Client: Which surface of the target does this nanobody cover? The target is an N-terminal domain-containing protein from Bacteroidales.

Target sequence: MAGYKKQHTDGPNSEDKALDLFAEMMIEKIESIRKDWRKPWFTEGALQWPRNLSGREYNGMNAIMLLIHCEKEGYKIPRFCTFECVQRLNKSDKDNQEKPRVSVLRGEKSFPIMLTTFTCIHKDSGEKIKYDDYKKLSDNEKKEYNVYPKMQVFRVFNVARASVMVA

Starting nanobody: QVQLQESGGGLVQPGGSLRLSCAASGSDSSVLFMGWYRQAPGKQRELVAAINYVGRTNYADSVKGRFTISRDNAKNTVYLQMNSLKPEDTAVYYCTALFFDDPPFYWGQGTQVTVSS

The two are predicted to dock like this:
């Protein structure tokens, strides 16, 4: 068997739902601009580029949708985190010292972003490895793997929805 | 080098008030979370109050209605107004902060608050 069959996602499809939301939000934004085409697309305070908690910029359509999301929700700073990011903040290896714990408030205020991830599969054995491990391989070792792109949805929360938890 | 400098501790009678301040310096980034923890002798450190960048607050049940946390983002400074103080509020109060782009929490050296007759 020389390769993989086409991957197919059935049932509830978070990618399709995220695309539908993005299209709906973009249409709403365009309609608001048509009513007063001389207005700026965003208020001056919302012109900062969206970044995650570590300062990494969001790119492409994700950045635009996050700015629209900030405008709709009234968020004043376009900084976002994932549950994974919160989990990393909460992990401690500081000699059993108690440290602040962060949580994201419950609610329906998470926002989807779409990222391309990669599945790395060894051509001969079929072994799967993570893309981060694949990147560490030599050029000759990389030739032993097929790399398949996959669109995934991740959920992010504005920093306004994160707080230090009372223990 | 990030530094957190607490001030405003001291000795006060029951029912009195104190205002703690903590100024964060040494980073180009704004502070995402600021907060106050306290540690009484023989007890574990506990959260007293915390505030995020946009002013959302969280309080321990034992201080709700008596303590108010606030911040000045331009100065990277957090304040804790402590009213109606009780002997059980006696502790060393520690400031903590998490900066954007610099993800470990930092701690101050602490300021003593003593509530006694």
């Amino acid at each position: 068997m020389a390769g993989y069959k086409k991957q197919h996602t059935d049932g509830p499809n978070s990618e399709d739902k995220a695309l539908d939301l993005f299209a709906e939000m973009m249409i709403e934004k365009i309609e608001s601009i048509r009513k007063d085409w001389r207005k700026p697309w965003f208020t001056e305070g919302a012109l900062q580029w969206p970044r995650n908690l570590s300062g990494r910029e969001y790119n492409g359509m994700n950045a635009i949708m996050l700015l629209i999301h900030c405008e709709k929700e009234g968020y004043k700073i376009p900084r976002f985190c994932t549950f994974e990011c919160v989990q990393r903040l909460n992990k401690s290896d500081k000699d059993n010292q108690e440290k602040p714990r962060v949580s994201v408030l419950r609610g329906e205020k998470s926002f989807p972003i779409m990222l391309t991830t990669f599945t790395c599969i060894h051509k001969d054995s079929g072994e799967k490895i993570k893309y981060d491990d694949y990147k560490k391989l030599s050029d000759n070792e990389k030739k032993e793997y097929n790399v398949y792109p996959k669109m995934q949805v991740f959920r992010v929360f504005n920093v306004a929805r994160a707080s230090v938890m009372v223990a | 080098q990030v530094q957190l400098q607490e001030s405003g501790g001291g000795l006060v009678q029951p029912g009195g008030s104190l205002r703690l301040s903590c100024a964060a310096s040494g980073s180009d980034s704004s502070v995402l979370f600021m907060g106050w923890y306290r540690q009484a002798p023989g007890k574990q450190r506990e959260l007293v109050a915390a505030i995020n960048y946009v002013g959302r607050t969280n309080y321990a049940d034992s201080v709700k209605g008596r303590f108010t946390i606030s911040r000045d983002n331009a100065k990277n400074t957090v304040y804790l107004q402590m009213n109606s103080l009780k002997p059980e509020d006696t502790a060393v109060y520690y400031c903590t902060a998490l900066f954007f782009d610099d993800p470990p929490f930092y701690w101050g050296q602490g300021t003593q608050v003593t509530v006694s007759s």

Consultant: It covers mostly loops and short stretches of strand. On the target, these include the run from Val159 to Val166, a nonpolar patch at Pro100 and Val102, and loops bearing Leu53, Ile77 and Arg79. Numbering is sequential along each chain, with no antibody scheme. All structures and outcomes here are computed predictions, and none is an experimental measurement.

Client: With the starting design as the current lead, what does F100W do?

Consultant: It ranks lower. The nanobody's Phe100, in CDR3, rests against the target's Ile77, Arg79 and Val159. With tryptophan there is no reliable binding pose, perhaps because the larger ring does not fit that space.

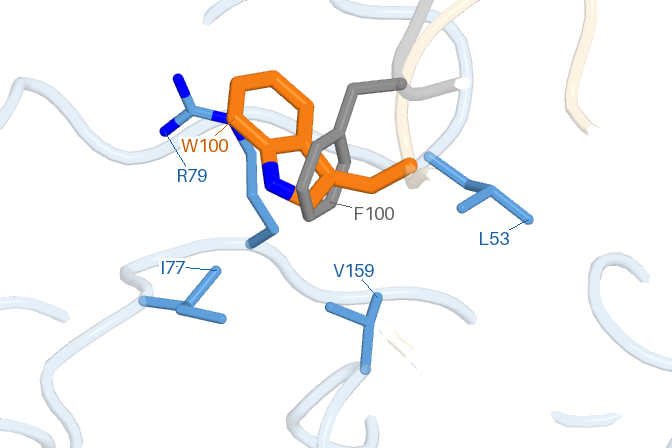
F100W beside the target's Leu53, Ile77, Arg79 and Val159, with the old side chain gray, the new one orange and target residues blue. Throughout, dashed lines are the polar contacts of just the one model drawn; the discussion ignores those that don't recur across predictions.

Client: How about F33Y+V54D?

Consultant: It ranks about level, so the current lead stays. In CDR1, Tyr33 keeps the phenylalanine's contacts with the target's Ala162, Ser163 and Val164, loses Val102, and hydrogen bonds to the backbone of Val159 and Ala162. In CDR2, Val54 lies against the target's Ala160, whereas Asp54 only grazes Ala160 and Arg161. A gain and a loss may be cancelling.

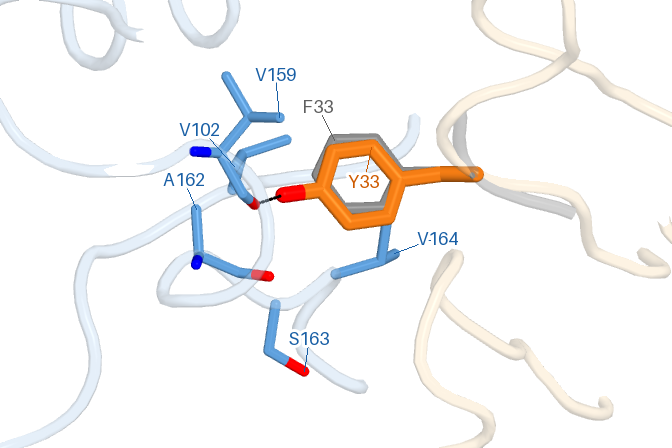
F33Y with the target's Val102, Val159 and Ala162 to Val164.

Client: And N52D+F105L?

Consultant: That design comes out behind in the prediction, with no dependable pose. Asn52 in CDR2 hydrogen bonds to the target's backbone at Ala160 and Ala162, and Phe105 in CDR3 covers its Pro100, Val102 and Val164. Aspartate lacks the amide's hydrogen bond donor and leucine offers less surface, so either could be responsible.

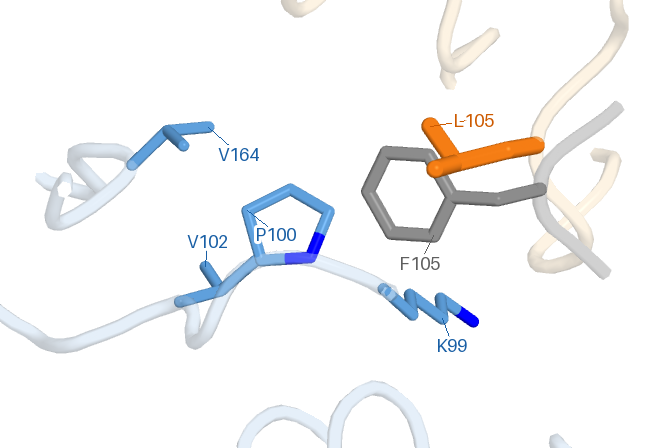
F105L near the target's Pro100, Val102 and Val164.

Client: What happens with Y53D+V54F?

Consultant: The modelled interaction gets weaker, and the nanobody's placement becomes uncertain. The pair removes the Tyr53 ring from the target's Ile77 and puts a bulky group where Val54 meets Ala160. Their effects cannot be separated.

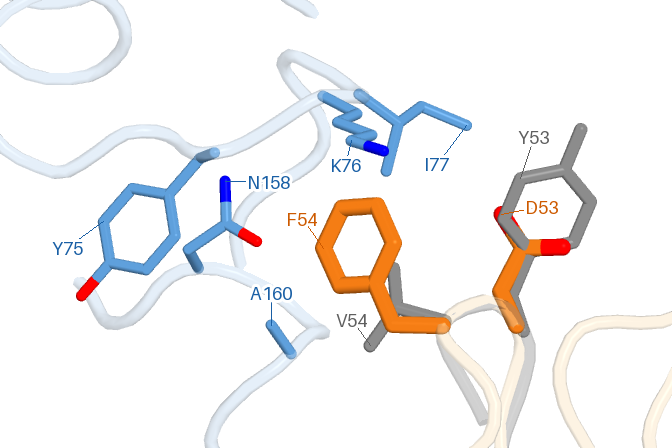
Y53D+V54F laid onto the earlier design's pose, near the target's Lys76, Ile77 and Ala160.

Client: What about V54T alone?

Consultant: It is computed to be unfavorable. Threonine has nearly valine's shape, with a hydroxyl replacing a methyl at the contact with the target's Ala160, yet no clear pose emerges. Polarity alone is a doubtful explanation, since aspartate is tolerated here alongside F33Y.

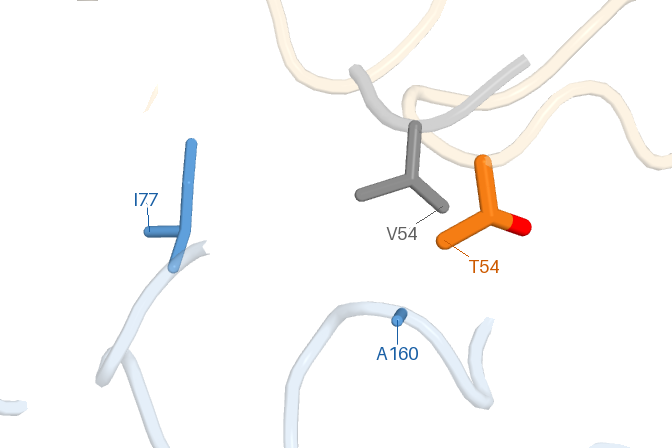
V54T beside the target's Ile77 and Ala160.

Client: How does N58F fare?

Consultant: It ranks lower. Asn58 in CDR2 hydrogen bonds to the backbone of the target's Val164. A phenyl ring cannot make that bond, which may be why this design has no trustworthy pose.

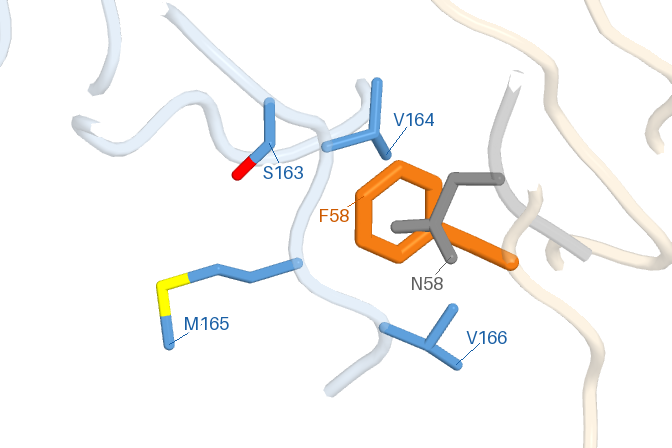
N58F alongside the target's Ser163 to Val166.

Client: And N52L?

Consultant: This comes out behind the current lead in the prediction, without a settled pose. Leucine is close to asparagine in size, but its side chain cannot hydrogen bond to the target's backbone at Ala160 and Ala162. That suggests the amide itself matters.

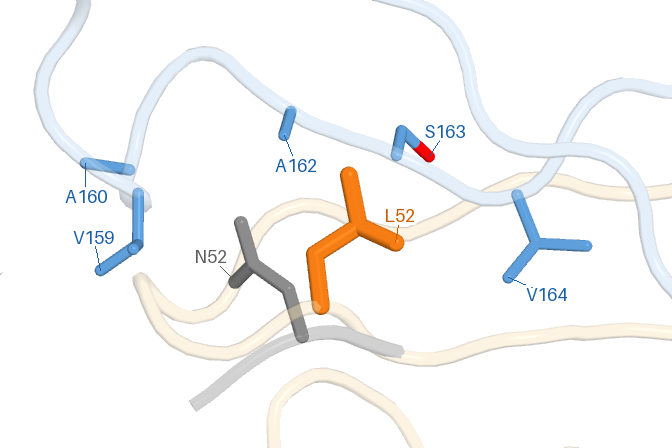
N52L laid onto the earlier design's pose, by the target's Ala160 and Ala162 to Val164.

Client: What does F105N give?

Consultant: A weaker modelled interaction, and no convincing pose. A small polar group replaces the ring over the target's Pro100, Val102 and Val164. Taken with the leucine design, this suggests the patch prefers a broad nonpolar face.

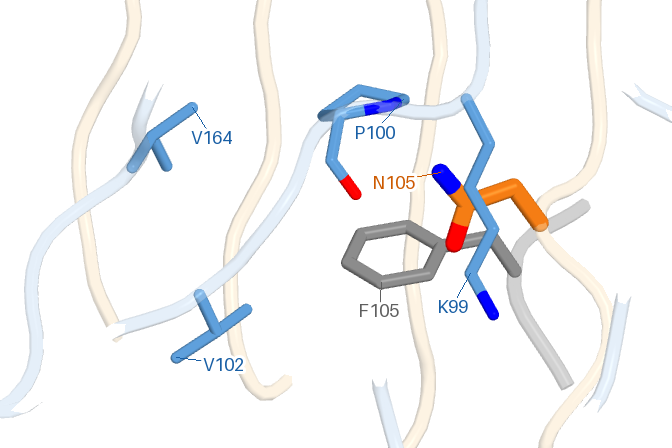
F105N facing the target's Pro100, Val102 and Val164.

Client: What about V54Y+D101W?

Consultant: The pair is computed to be unfavorable, leaving the pose unresolved. Asp101 in CDR3 forms a salt bridge with the target's Arg79, touches Ser54, and hydrogen bonds to the backbone of Leu53 and Gly55. Tryptophan gives up the charge, though tyrosine might also crowd the target's Ala160.

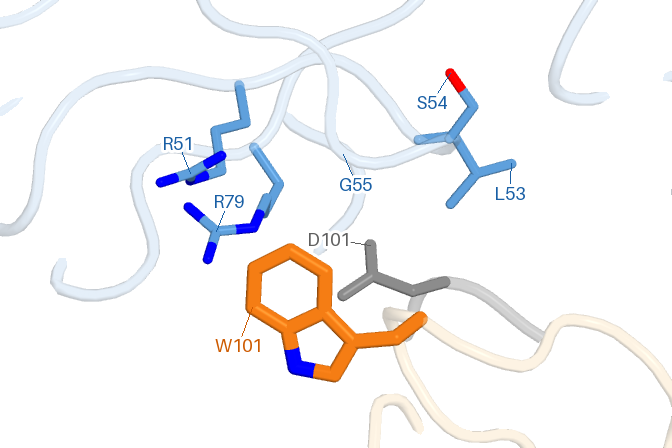
D101W among the target's Arg51, Leu53 to Gly55 and Arg79.

Client: And Y53D+D101K?

Consultant: It ranks lower, with no reliable placement. Lysine brings a positive charge to the position that pairs with the target's Arg79, so repulsion is plausible. The ring against the target's Ile77 goes too, so neither swap takes sole blame.

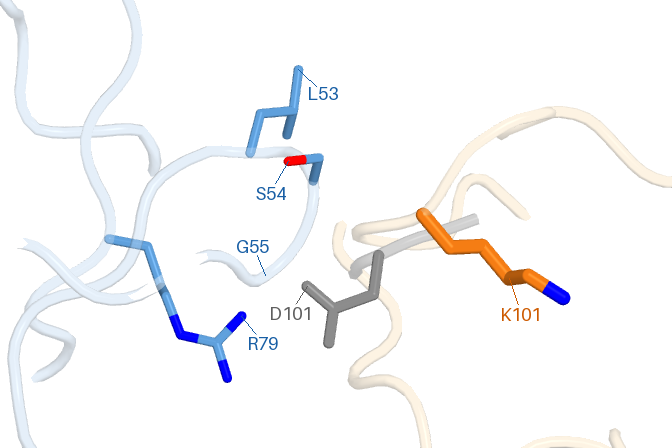
D101K near the target's Leu53 to Gly55 and Arg79.

Client: How does L32N do?

Consultant: It ranks far higher and becomes the current lead. Leu32 in CDR1 leans on the target's Leu53 and Val159, while Asn32 merely brushes Val159 and Ala160. The pose shifts: the nanobody's Leu47 reaches Ala167, its Ala50 moves from Val164 to Met165, and its Asn52 trades a backbone bond at Ala162 for one at Arg161. The gain probably comes from this reseating, since the new side chain touches so little.

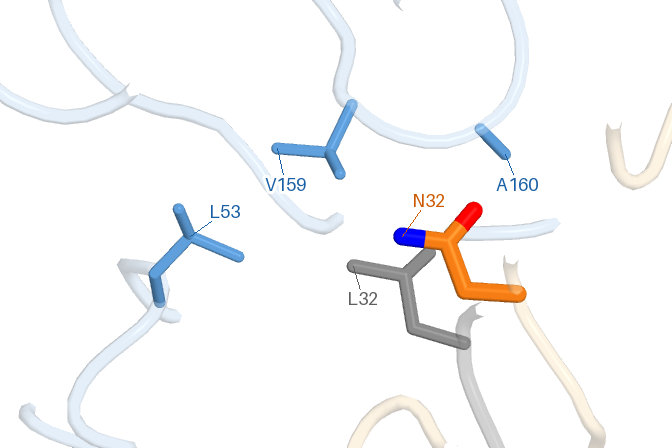
L32N beside the target's Leu53, Val159 and Ala160.

Client: On that background, what about A50Y+R56K?

Consultant: The modelled interaction gets much weaker, and no firm pose remains. Ala50 sits against the target's Met165, where tyrosine may not fit. Arg56, also in CDR2, touches the target's Leu105, forms a salt bridge with Glu108, and bonds to the backbone of Arg161 despite the nearby like charge. Lysine keeps the charge but may not manage both polar links.

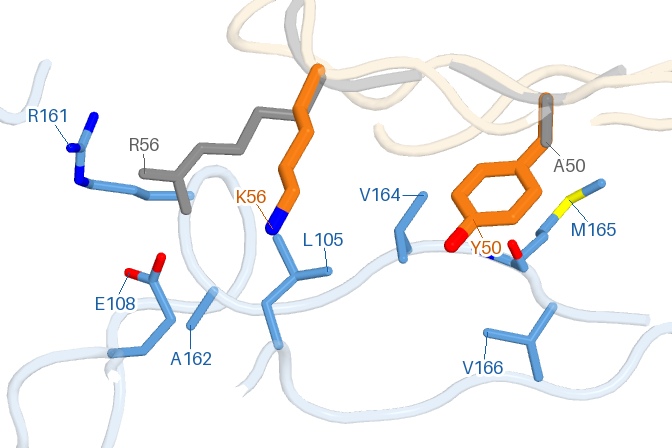
A50Y+R56K laid onto the earlier design's pose, with the target's Leu105, Glu108, Arg161 and Met165.

Client: And N32V+N52Y?

Consultant: It comes out far behind in the prediction. The nanobody lands in a different pose, with Val32 on the target's Leu19 and Met61, and Tyr52 against Ala23, Glu24 and Ile27, hydrogen bonding to Glu24. Gone are Asn52's bonds to the target's backbone at Ala160, Arg161 and Ser163, though either swap could drive the move.

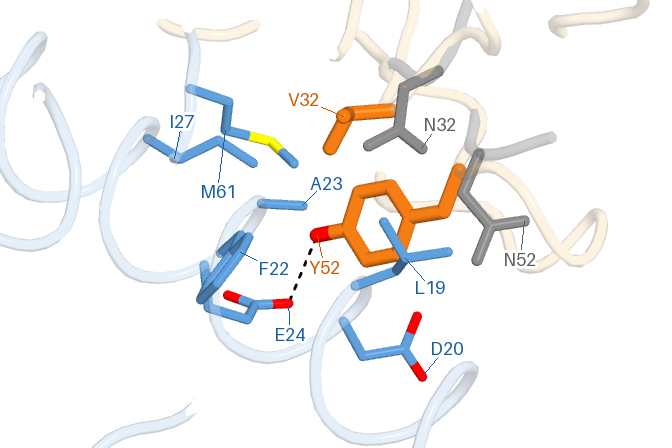
N32V+N52Y with the old binder laid onto the new pose, near the target's Leu19, Ala23, Glu24, Ile27 and Met61.

Client: What does Y53N+V54A do?

Consultant: It is computed to be strongly unfavorable, with no credible pose. In the current lead, Tyr53 covers the target's Ile77 and Ala160, and Val54 meets Ala160 and Arg161. Shrinking both probably strips too much contact from CDR2.

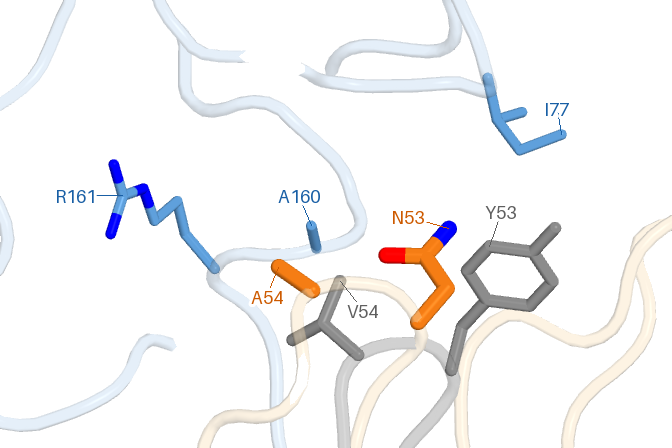
Y53N+V54A by the target's Ile77, Ala160 and Arg161.

Client: And Y53K alone?

Consultant: That ranks far lower. Lys53 still touches the target's Ala160 and makes a backbone-to-backbone bond with it, but loses Ile77. The pose shifts, and the nanobody's Ala50 leaves Met165 while its Asn52 gives up the Ser163 bond and gains one to Glu108. The ring on Ile77 appears to help hold the nanobody in position.

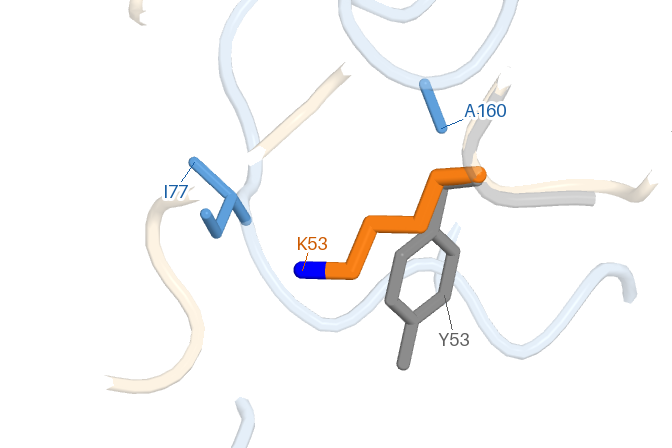
Y53K with the old binder laid onto the new pose, beside the target's Ile77 and Ala160.

Client: How about F33N+P104K?

Consultant: The modelled interaction gets stronger, making this the current lead, with L32N retained. Phe33 lies on the target's Val102 and Ser163 to Met165. Asn33 loses Val102 but stays against Val164 and Met165, and hydrogen bonds to the backbone of Ser163 and Met165. The nanobody's Phe100 and Asp101 also gain contact with Val159 and Arg79, respectively. Position 104 in CDR3 has no lasting target contact before or after. The new bonds are an appealing explanation, but removing proline could also alter the loop.

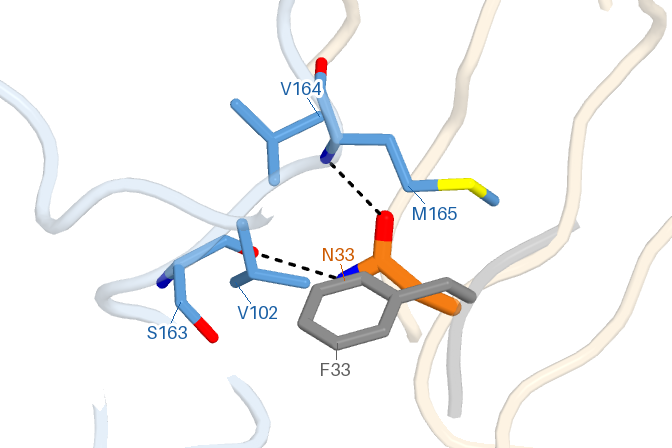
F33N against the target's Val102 and Ser163 to Met165.

Client: What does N52V do there?

Consultant: It comes out far behind in the prediction. Valine touches the target's Val164 but loses asparagine's backbone bonds to Arg161 and Ser163, and the nanobody's Asn33 loses its bond to Met165. New backbone bonds form at the target's Val159 and Ala160, apparently without compensating.

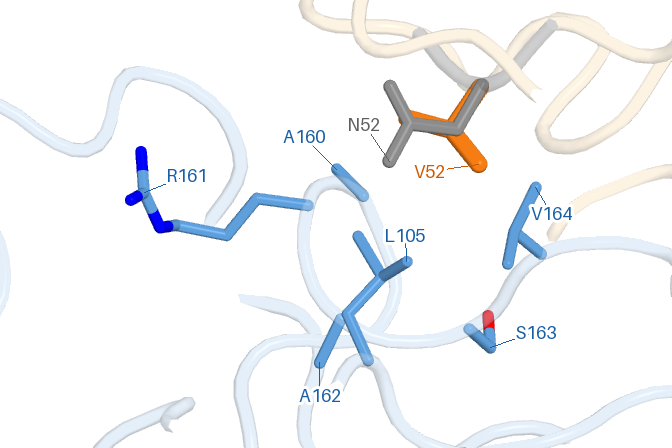
N52V near the target's Arg161 to Val164.

Client: So which design is best overall?

Consultant: The one carrying L32N+F33N+P104K. It ranks far higher than the start, although its predicted interface is only moderately confident.

Final nanobody: QVQLQESGGGLVQPGGSLRLSCAASGSDSSVNNMGWYRQAPGKQRELVAAINYVGRTNYADSVKGRFTISRDNAKNTVYLQMNSLKPEDTAVYYCTALFFDDPKFYWGQGTQVTVSS

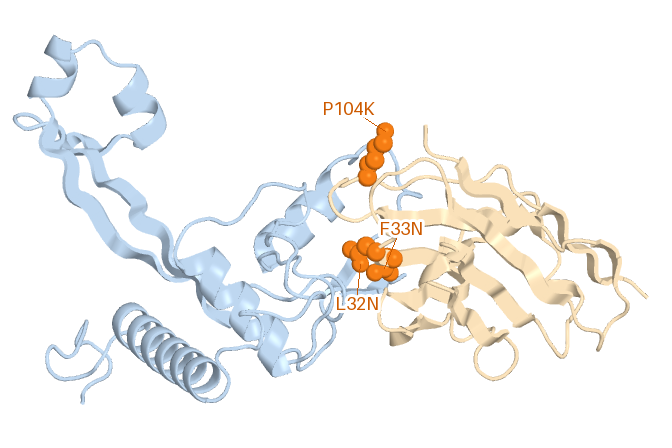
The whole final complex, with the target pale blue, the nanobody pale orange and side chains that differ from the start as orange spheres.

Client: What does this target want from a binder?

Consultant: The predictions favor hydrogen bonding to its backbone from Arg161 to Met165, supplied by asparagines at nanobody positions 33, 52 and 58. Asn52 has the firmest support, since every design replacing it ranks lower, while Asn33 arrives only together with Lys104. At position 32, asparagine is favored over leucine, probably because of how the nanobody then sits.

Around those bonds, the predictions favor aromatic rings on nonpolar surface: Tyr53 and Phe100 at the target's Ile77, and Phe105 over its Pro100 and Val102. Asp101 opposite the target's Arg79, Arg56 opposite its Glu108 and a small Ala50 against its Met165 also look worth keeping, though that evidence comes from paired swaps.

They argue against nonpolar replacements at nanobody positions 52 and 58, tryptophan at 100, lysine at 53, threonine at 54, and a small polar group at 105. Whether any of these designs really binds remains unknown.